Side-chain recognition between a minibinder and EthD

The target was the ethyl tert-butyl ether degradation protein EthD from Nostocales: MKIIVYCKYFNFKNPLDKPKVETFLVNVPQIPKIGETIIVERISLQKQFVIIFEYIVTAVQFNASKESIDSADAQVNAFLNHCWEGTSNFKVTNFLEQ

The starting design was a 74-residue minibinder: GEPLEVYAADFIAMLDSPEAARAFFRDNVPGVVDARFAPDGRVELTDERGRVRRARLRLREFDRRRGILKFELN

Modelled complex:
């Protein structure tokens, strides 16, 4: 299934600035529920530096009017809960903690 | 190492834009006029005299409440 993730990032350096909004597409086995997590690997331009982003879902909006292949099945609101260096645990690899 | 802090939204922009990455290091590391990610996972930093130094950017902490990634530049 294809979903749009909508995430606000607050800019505490300048409190008069509006929060930045990021939207991105992910493929998921099912539409997540409120409180579930979405793990995103973000890779540097040279693909040598990987940061894992953990989002927590706060709202779900189903697309009952999906009429094209370009439409997602749902949109979720999420916030960024945690980040770390490394590879996600969803690949079948010998992942070791440092 | 030198501490660097960046808002998560700005870091995400840096991952897809060499211009955004260059601007971040130029604005936040004294004496740097240019920067790029190197193939070995380091950052190449160019000073005003054209000299290049290589440093490793390591994520130390994420401050969720402020939305800040805290890096160490070695």
């Amino acid at each position: 299934m294809k979903i749009i993730v909508y995430c606000k990032y607050f800019n505490f350096k300048n409190p008069l600035d509006k929060p930045k909004v990021e939207t991105f597409l992910v493929n998921v086995p099912q539409i997540p529920k409120i409180g579930e997590t979405i793990i995103v690997e973000r890779i540097s331009l040279q693909k040598q530096f990987v940061i894992i982003f953990e989002y927590i879902v706060t709202a779900v909006q189903f697309n009952a009017s999906k009429e094209s292949i370009d439409s997602a099945d749902a949109q979720v609101n999420a916030f960024l809960n945690h980040c770390w260096e490394g590879t996600s645990n969803f690949k079948v690899t010998n992942f070791l903690e440092q | 190492g030198e501490p660097l802090e960046v808002y998560a939204a700005d870091f995400i922009a840096m991952l897809d834009s060499p211009e955004a990455a260059r601007a971040f290091f130029r604005d936040n590391v004294p004496g740097v006029v240019d920067a790029r990610f190197a193939p070995d996972g380091r950052v190449e930093l160019t000073d005003e005299r054209g000299r290049v130094r290589r440093a490793r950017l390591r994520l130390r902490e994420f401050d969720r409440r402020r939305g800040i990634l805290k890096f160490e530049l070695n």

The site lay mostly on the target's strands, where Tyr9, Ile51 and Phe53 joined the loop residue Phe49 in a largely hydrophobic surface, with Lys20, Glu22 and Arg42 nearby. The binder's first helix covered this surface, while its third strand met the target's stretch from Leu80 to Glu85.

All structures and binding outcomes here were computed, with no experiment behind them. Each trial swapped binder residues in the best design so far, called the reference.

1. With proline 39 to alanine and arginine 65 to lysine, the binder was predicted to bind about equally well. Binder Pro39 had made a backbone hydrogen bond to target Gln48, which alanine only grazed, while both residues at 65 merely brushed target Phe12. That loop bond appeared dispensable, and the starting design remained the reference.

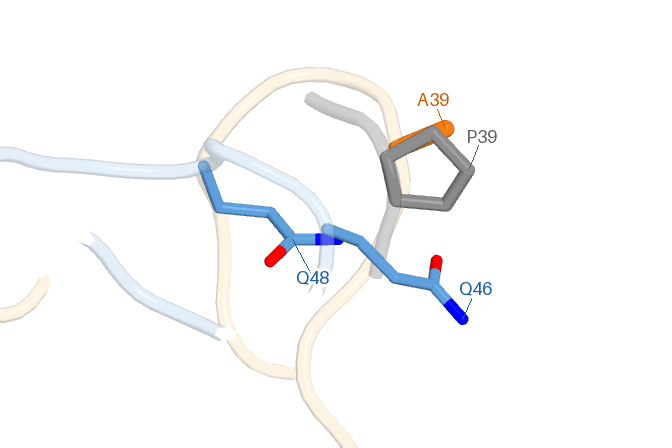
Proline 39 to alanine is shown beside target Gln46 and Gln48, with the old side chain gray, the new one orange and the target's residues blue. Here and below, any dashes link polar atoms that lie close in one sampled model; the text follows the consensus of the predictions, so the two can differ.

2. Proline 18 to arginine was tried, and modelled binding held steady. Neither residue, in the binder's second helix, made lasting contact with the target. Binder Leu57 and Phe71 lost touch with target Phe49 at no evident cost. The swap was not kept.

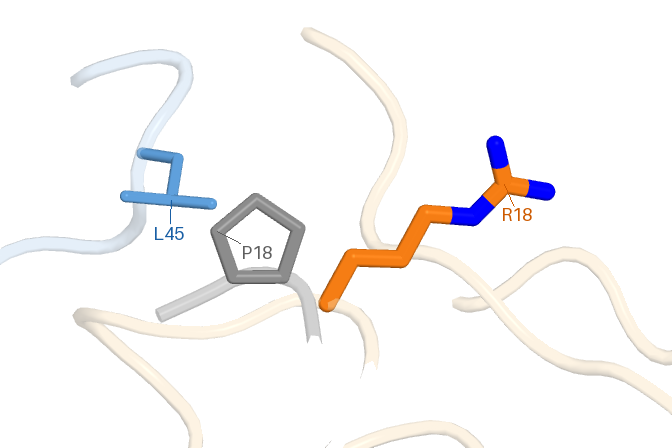
Proline 18 to arginine is shown near target Leu45.

3. When phenylalanine 62 to valine was introduced, predicted binding declined sharply. From the binder's third strand, the ring had rested against target Leu80, Asn81, His82 and Cys83. The variant could not be placed reliably, probably because a short, branched side chain could not span that stretch.

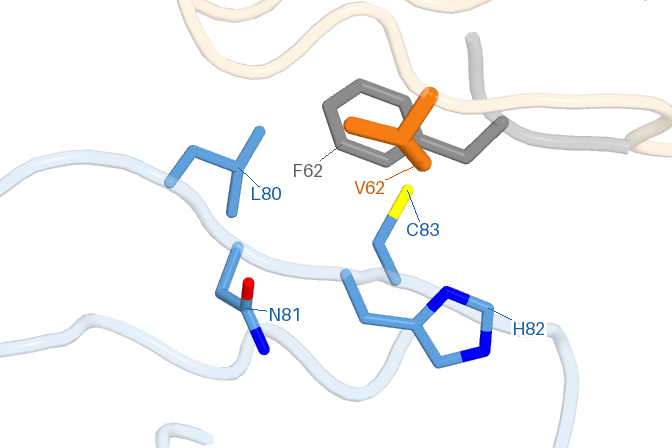
Phenylalanine 62 to valine is shown against target Leu80, Asn81, His82 and Cys83.

4. The model indicated that alanine 8 to phenylalanine with aspartate 10 to tryptophan greatly weakened the interface. In the first helix, binder Ala8 had sat against target Tyr9, and binder Asp10 had formed a salt bridge with target Lys20. No dependable complex emerged. Crowding by the large rings or loss of the charge pair could have been responsible.

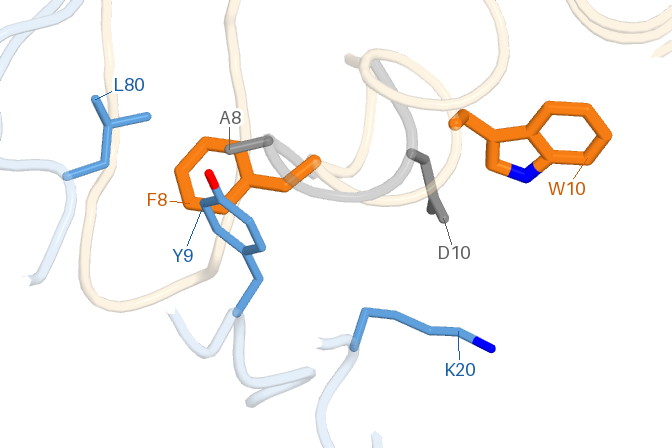
Alanine 8 to phenylalanine and aspartate 10 to tryptophan are shown with target Tyr9, Lys20 and Leu80.

5. With phenylalanine 62 to threonine, the binder was expected to bind worse. Its position became uncertain once the ring covering target Leu80 to Cys83 was gone. The penalty was smaller than with valine, but setbacks with both a polar and a nonpolar replacement suggested that the ring's size and shape mattered.

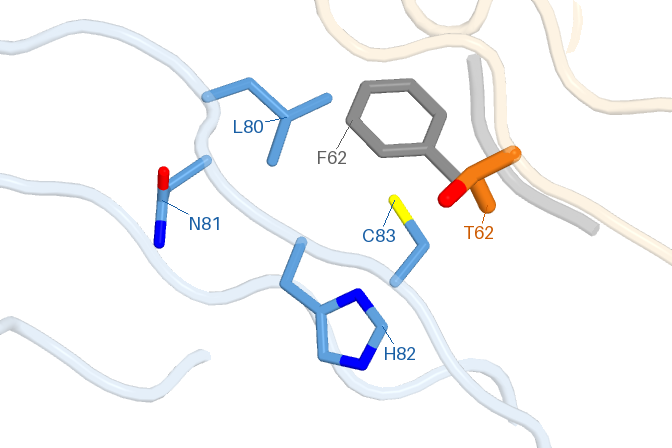
Phenylalanine 62 to threonine is overlaid on the reference pose beside target Leu80 to Cys83.

6. Isoleucine 12 to phenylalanine was tried with aspartate 40 to lysine, and computed binding dropped steeply. Binder Ile12 had nestled among target Tyr9, Glu22, Arg42 and Phe53, whereas the binder's loop residue Asp40 scarcely reached target Gln48. The variant had no clear bound arrangement. An oversized ring on the first helix was the likelier cause, though the charge reversal was not tested separately.

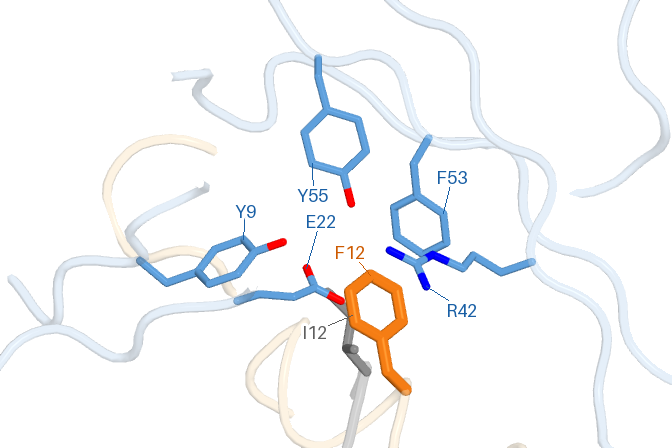
Isoleucine 12 to phenylalanine is shown among target Tyr9, Glu22, Arg42, Phe53 and Tyr55.

7. When isoleucine 12 to asparagine and leucine 15 to phenylalanine entered the reference, predicted binding declined severely. Binder Leu15, a helical turn beyond Ile12, had leaned on target Arg42 and Ser44. No trustworthy placement remained. Burying a polar amide beside the target's aromatic rings may have been costly, as may the extra bulk at 15.

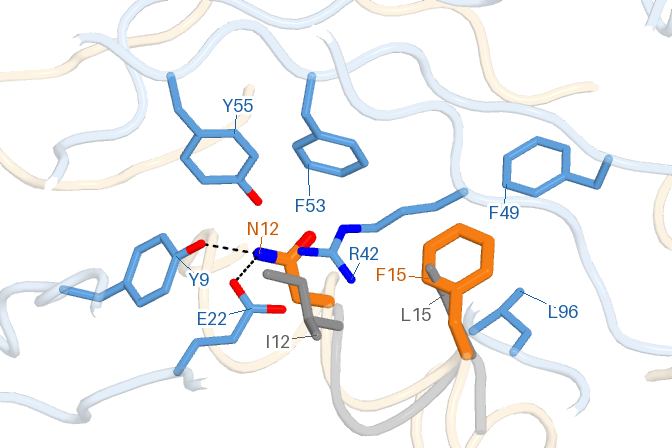
Isoleucine 12 to asparagine and leucine 15 to phenylalanine are shown with target Tyr9, Glu22, Arg42, Phe49 and Phe53.

8. In the model, aspartate 10 to tyrosine with arginine 64 to methionine left the interface much weaker. The swaps removed the acid that paired with target Lys20 and the loop arginine that hydrogen-bonded to target Asn81. The complex became poorly defined, and either polar loss could have contributed.

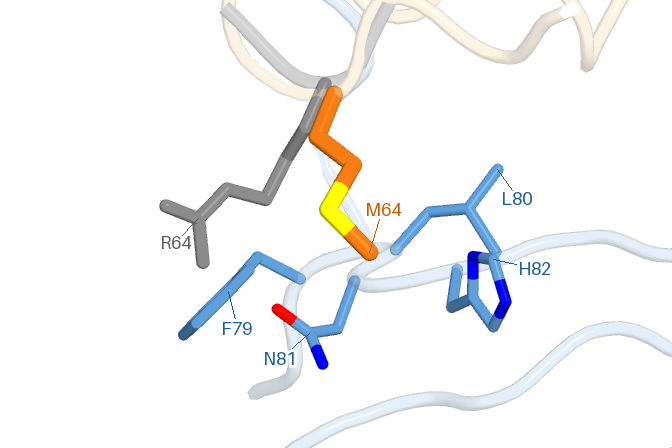
Arginine 64 to methionine is overlaid on the reference pose near target Phe79, Leu80, Asn81 and His82.

9. With phenylalanine 11 to leucine and leucine 57 to phenylalanine, the binder was predicted to bind far better. In the first helix, binder Leu11 still met target Ile51 and Phe53 but gave up target Phe49, which position 57 on the binder's third strand continued to touch. Binder Tyr7 gained packing and a hydrogen bond to the backbone of target Tyr9, and binder Glu5 a salt bridge with target Lys13, although binder Leu59 lost target Ile51. Moving the ring from helix to strand may have let the helix seat better. Both swaps passed into the new reference, their separate contributions unknown.

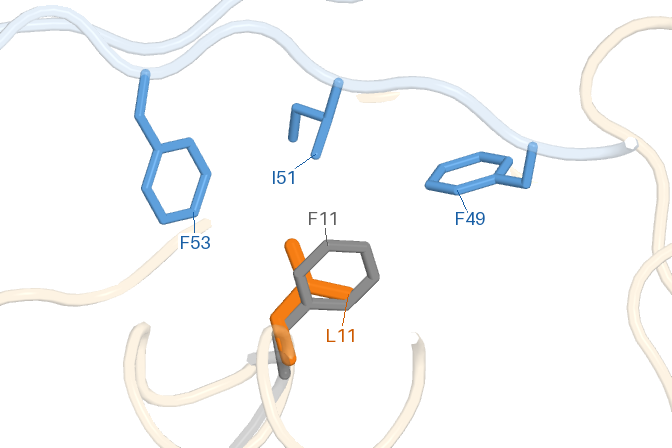
Phenylalanine 11 to leucine is shown against target Phe49, Ile51 and Phe53.

10. Aspartate 16 to leucine and arginine 58 to glutamine were tried, and modelled binding dropped heavily. In the reference, binder Asp16 on the first helix only skimmed target Leu45, as binder Arg58 on the third strand did target Glu85. Such light contacts did not explain why the variant lacked a reliable placement, though lost attraction to that glutamate was one possibility.

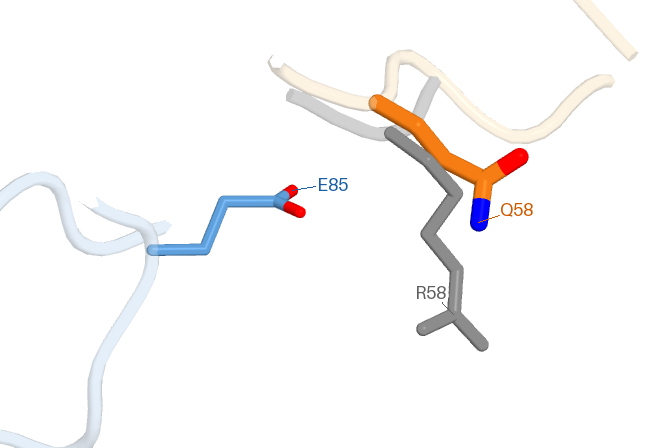
Arginine 58 to glutamine is shown beside target Glu85.

11. When proline 39 to asparagine and leucine 59 to asparagine were introduced, computed binding declined greatly. Binder Asn59 kept the backbone hydrogen bond to target Glu85 and contact with Cys83, but lost leucine's packing against target Trp84 and Glu85. Binder Asn39 hardly met target Gln48. The recent gains by binder Glu5 and Tyr7 vanished, although binder Leu15 reached target Ile51. The strand probably needed a nonpolar side chain at 59 as well as its backbone bond.

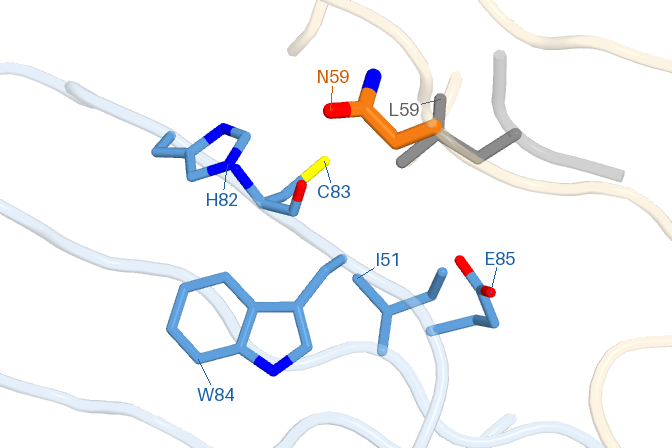
Leucine 59 to asparagine is shown with target Ile51, His82, Cys83, Trp84 and Glu85.

12. The model indicated that leucine 69 to proline strengthened the interface. Both residues touched target Cys83 from the binder's fourth strand, so the differences lay elsewhere. Binder Leu15 gained target Ile51 and Phe53, and binder Arg64 gained target His82, while binder Glu5 and Phe71 lost their links to target Lys13 and Phe49, respectively. Proline restricts the backbone and may have subtly reseated the binder. This variant became the reference.

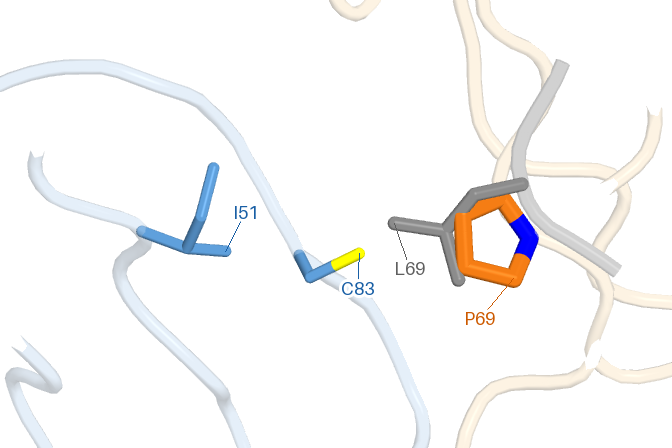
Leucine 69 to proline is shown near target Ile51 and Cys83.

13. With the binder's arginine 42 changed to phenylalanine, binding was expected to be worse. Neither residue engaged the target consistently from the second strand, so the contacts offered no explanation.

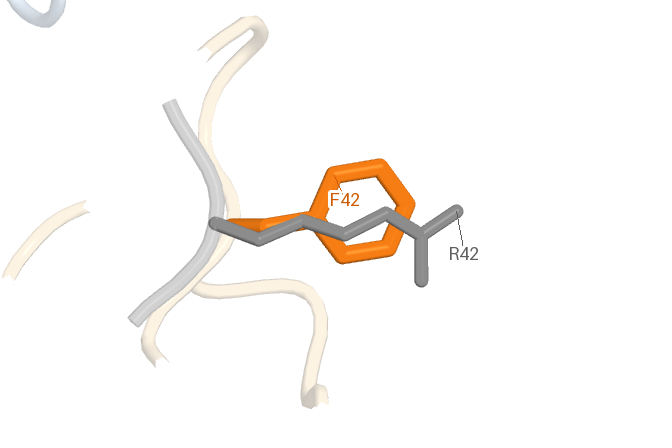
Arginine 42 to phenylalanine is shown on the binder, with no target residue close enough to draw.

14. Tyrosine 7 to leucine was tried with alanine 21 to isoleucine, and predicted binding rose. The binder's loop residue Tyr7 had contacted target Tyr9, Phe10, Asn11 and Lys20, with hydrogen bonding to the target backbone. Leucine lay instead against target Asn11 and Lys13. Position 21, in the binder's second helix, had no stable target partner before or after. Binder Leu59 regained target Ile51, and binder Asp10 lost its salt bridge. Better packing may have outweighed the lost polar bonds, though neither swap could be credited alone. Both were carried forward.

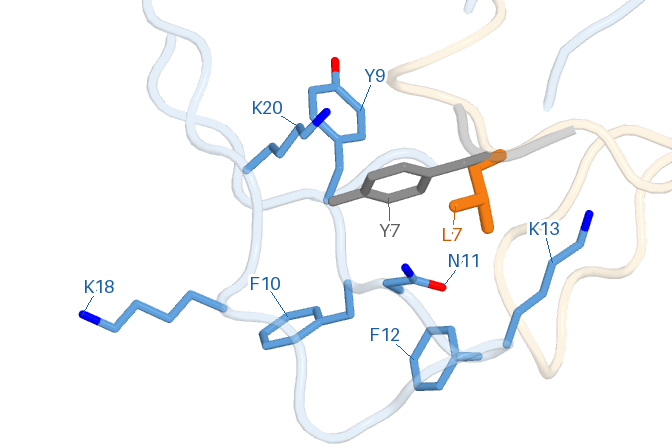
Tyrosine 7 to leucine is shown beside target Tyr9, Phe10, Asn11, Lys13 and Lys20.

15. When valine 6 to isoleucine and leucine 15 to lysine entered the reference, modelled binding declined sharply. The binder's loop residue Val6 only brushed target Lys13, but binder Leu15 by now touched target Arg42, Ser44, Phe49, Ile51 and Phe53 and shared a backbone hydrogen bond with target Leu45. No convincing complex formed, plausibly because lysine brought a positive charge into a hydrophobic patch beside an arginine.

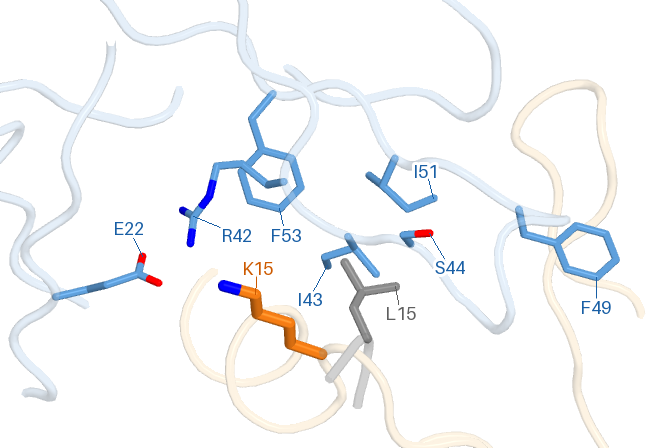
Leucine 15 to lysine is shown among target Arg42, Ser44, Phe49, Ile51 and Phe53.

16. According to the model, alanine 8 to tyrosine with phenylalanine 37 to valine severely weakened the interface. Binder Ala8 had adjoined target Tyr9, while binder Phe37, on the first strand, lay against target Phe49 and made a backbone hydrogen bond to target Gln48. The variant's placement was unresolved. As in trial 4, a ring at 8 may have been too large, but again a second swap clouded the cause.

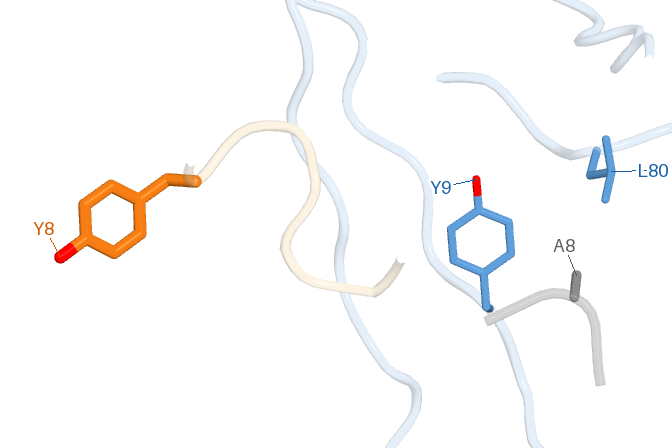
Alanine 8 to tyrosine is overlaid on the reference pose near target Tyr9 and Leu80.

17. With aspartate 10 to serine, the binder was predicted to bind far worse. Binder Asp10 no longer had a persistent target contact, so the contacts did not account for the ill-defined complex. The acid might have stabilized the start of its helix or attracted target Lys20 from a distance. Its removal could also have hurt in trials 4 and 8.

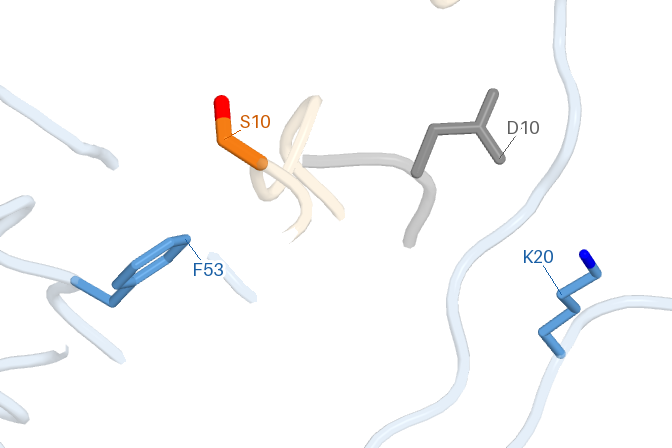
Aspartate 10 to serine is overlaid on the reference pose with target Lys20 and Phe53.

18. Isoleucine 12 to methionine and leucine 15 to arginine were tried, and computed binding dropped steeply. Both original helix residues had pressed against target Arg42 and Phe53, and the variant found no settled position. Arginine probably shared lysine's charge problem at 15, while flexible methionine may have fitted less snugly than isoleucine.

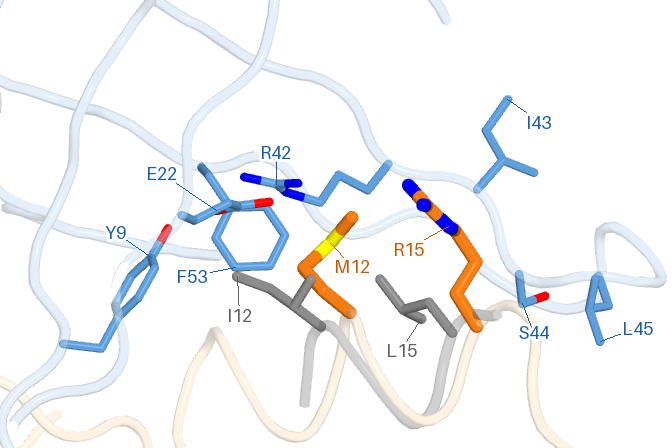
Isoleucine 12 to methionine and leucine 15 to arginine are overlaid on the reference pose near target Tyr9, Arg42, Ser44 and Phe53.

19. When leucine 7 to glutamate and alanine 38 to valine were introduced, predicted binding declined. Binder Glu7 kept target Asn11 but traded target Lys13 for Phe12, and binder Val38, on the first strand, lost alanine's backbone hydrogen bond to target Gln48. Binder Asp10 recovered its salt bridge, and binder Phe37 and Phe57 gained packing with target Gln48 and Phe49, respectively. These gains apparently did not offset the losses.

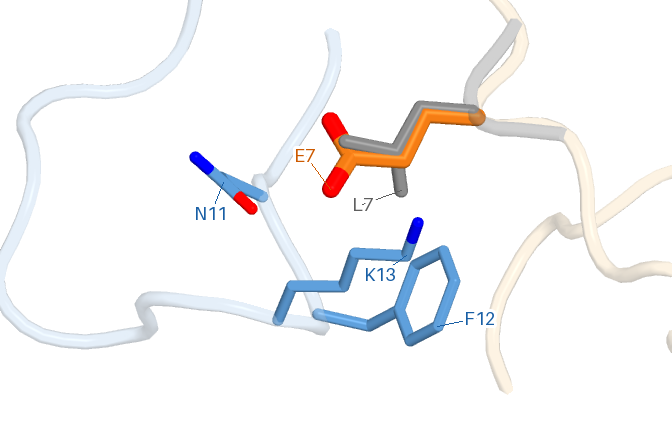
Leucine 7 to glutamate is shown beside target Asn11, Phe12 and Lys13.

The best design overall was the reference from trial 14: GEPLEVLAADLIAMLDSPEAIRAFFRDNVPGVVDARFAPDGRVELTDERGRVRRARFRLREFDRRRGIPKFELN

It carried tyrosine 7 to leucine, phenylalanine 11 to leucine, alanine 21 to isoleucine, leucine 57 to phenylalanine and leucine 69 to proline. Its interface was modelled with confidence, and it was predicted to bind far better than the starting design.

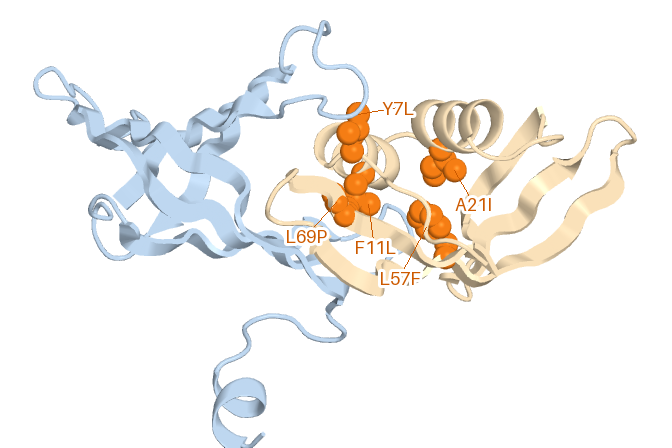
The final complex is shown with the target pale blue, the binder pale orange and the side chains that differ from the start as orange spheres.

Against this target, the predictions favored a compact aliphatic face on the binder's first helix. Its Ala8, Leu11, Ile12 and Leu15 together covered target Tyr9, Arg42, Phe49, Ile51 and Phe53. On the binder's third strand, they favored a nonpolar Leu59 and an aromatic Phe62 along target Leu80 to Glu85. Binder Pro69 helped alone, whereas Leu11 with Phe57 and Leu7 with Ile21 were supported only as pairs. The predictions also favored keeping binder Asp10 and Arg42, despite their lack of lasting contacts in the final complex, and possibly the backbone bonds from binder Phe37 and Ala38 to target Gln48. They argued against shortening the binder's side chain at 62 and, less certainly because those swaps came in pairs, against rings at 8, 12 or 15, positive charge at 15, an acid at 7, and polar amides at 12 or 59.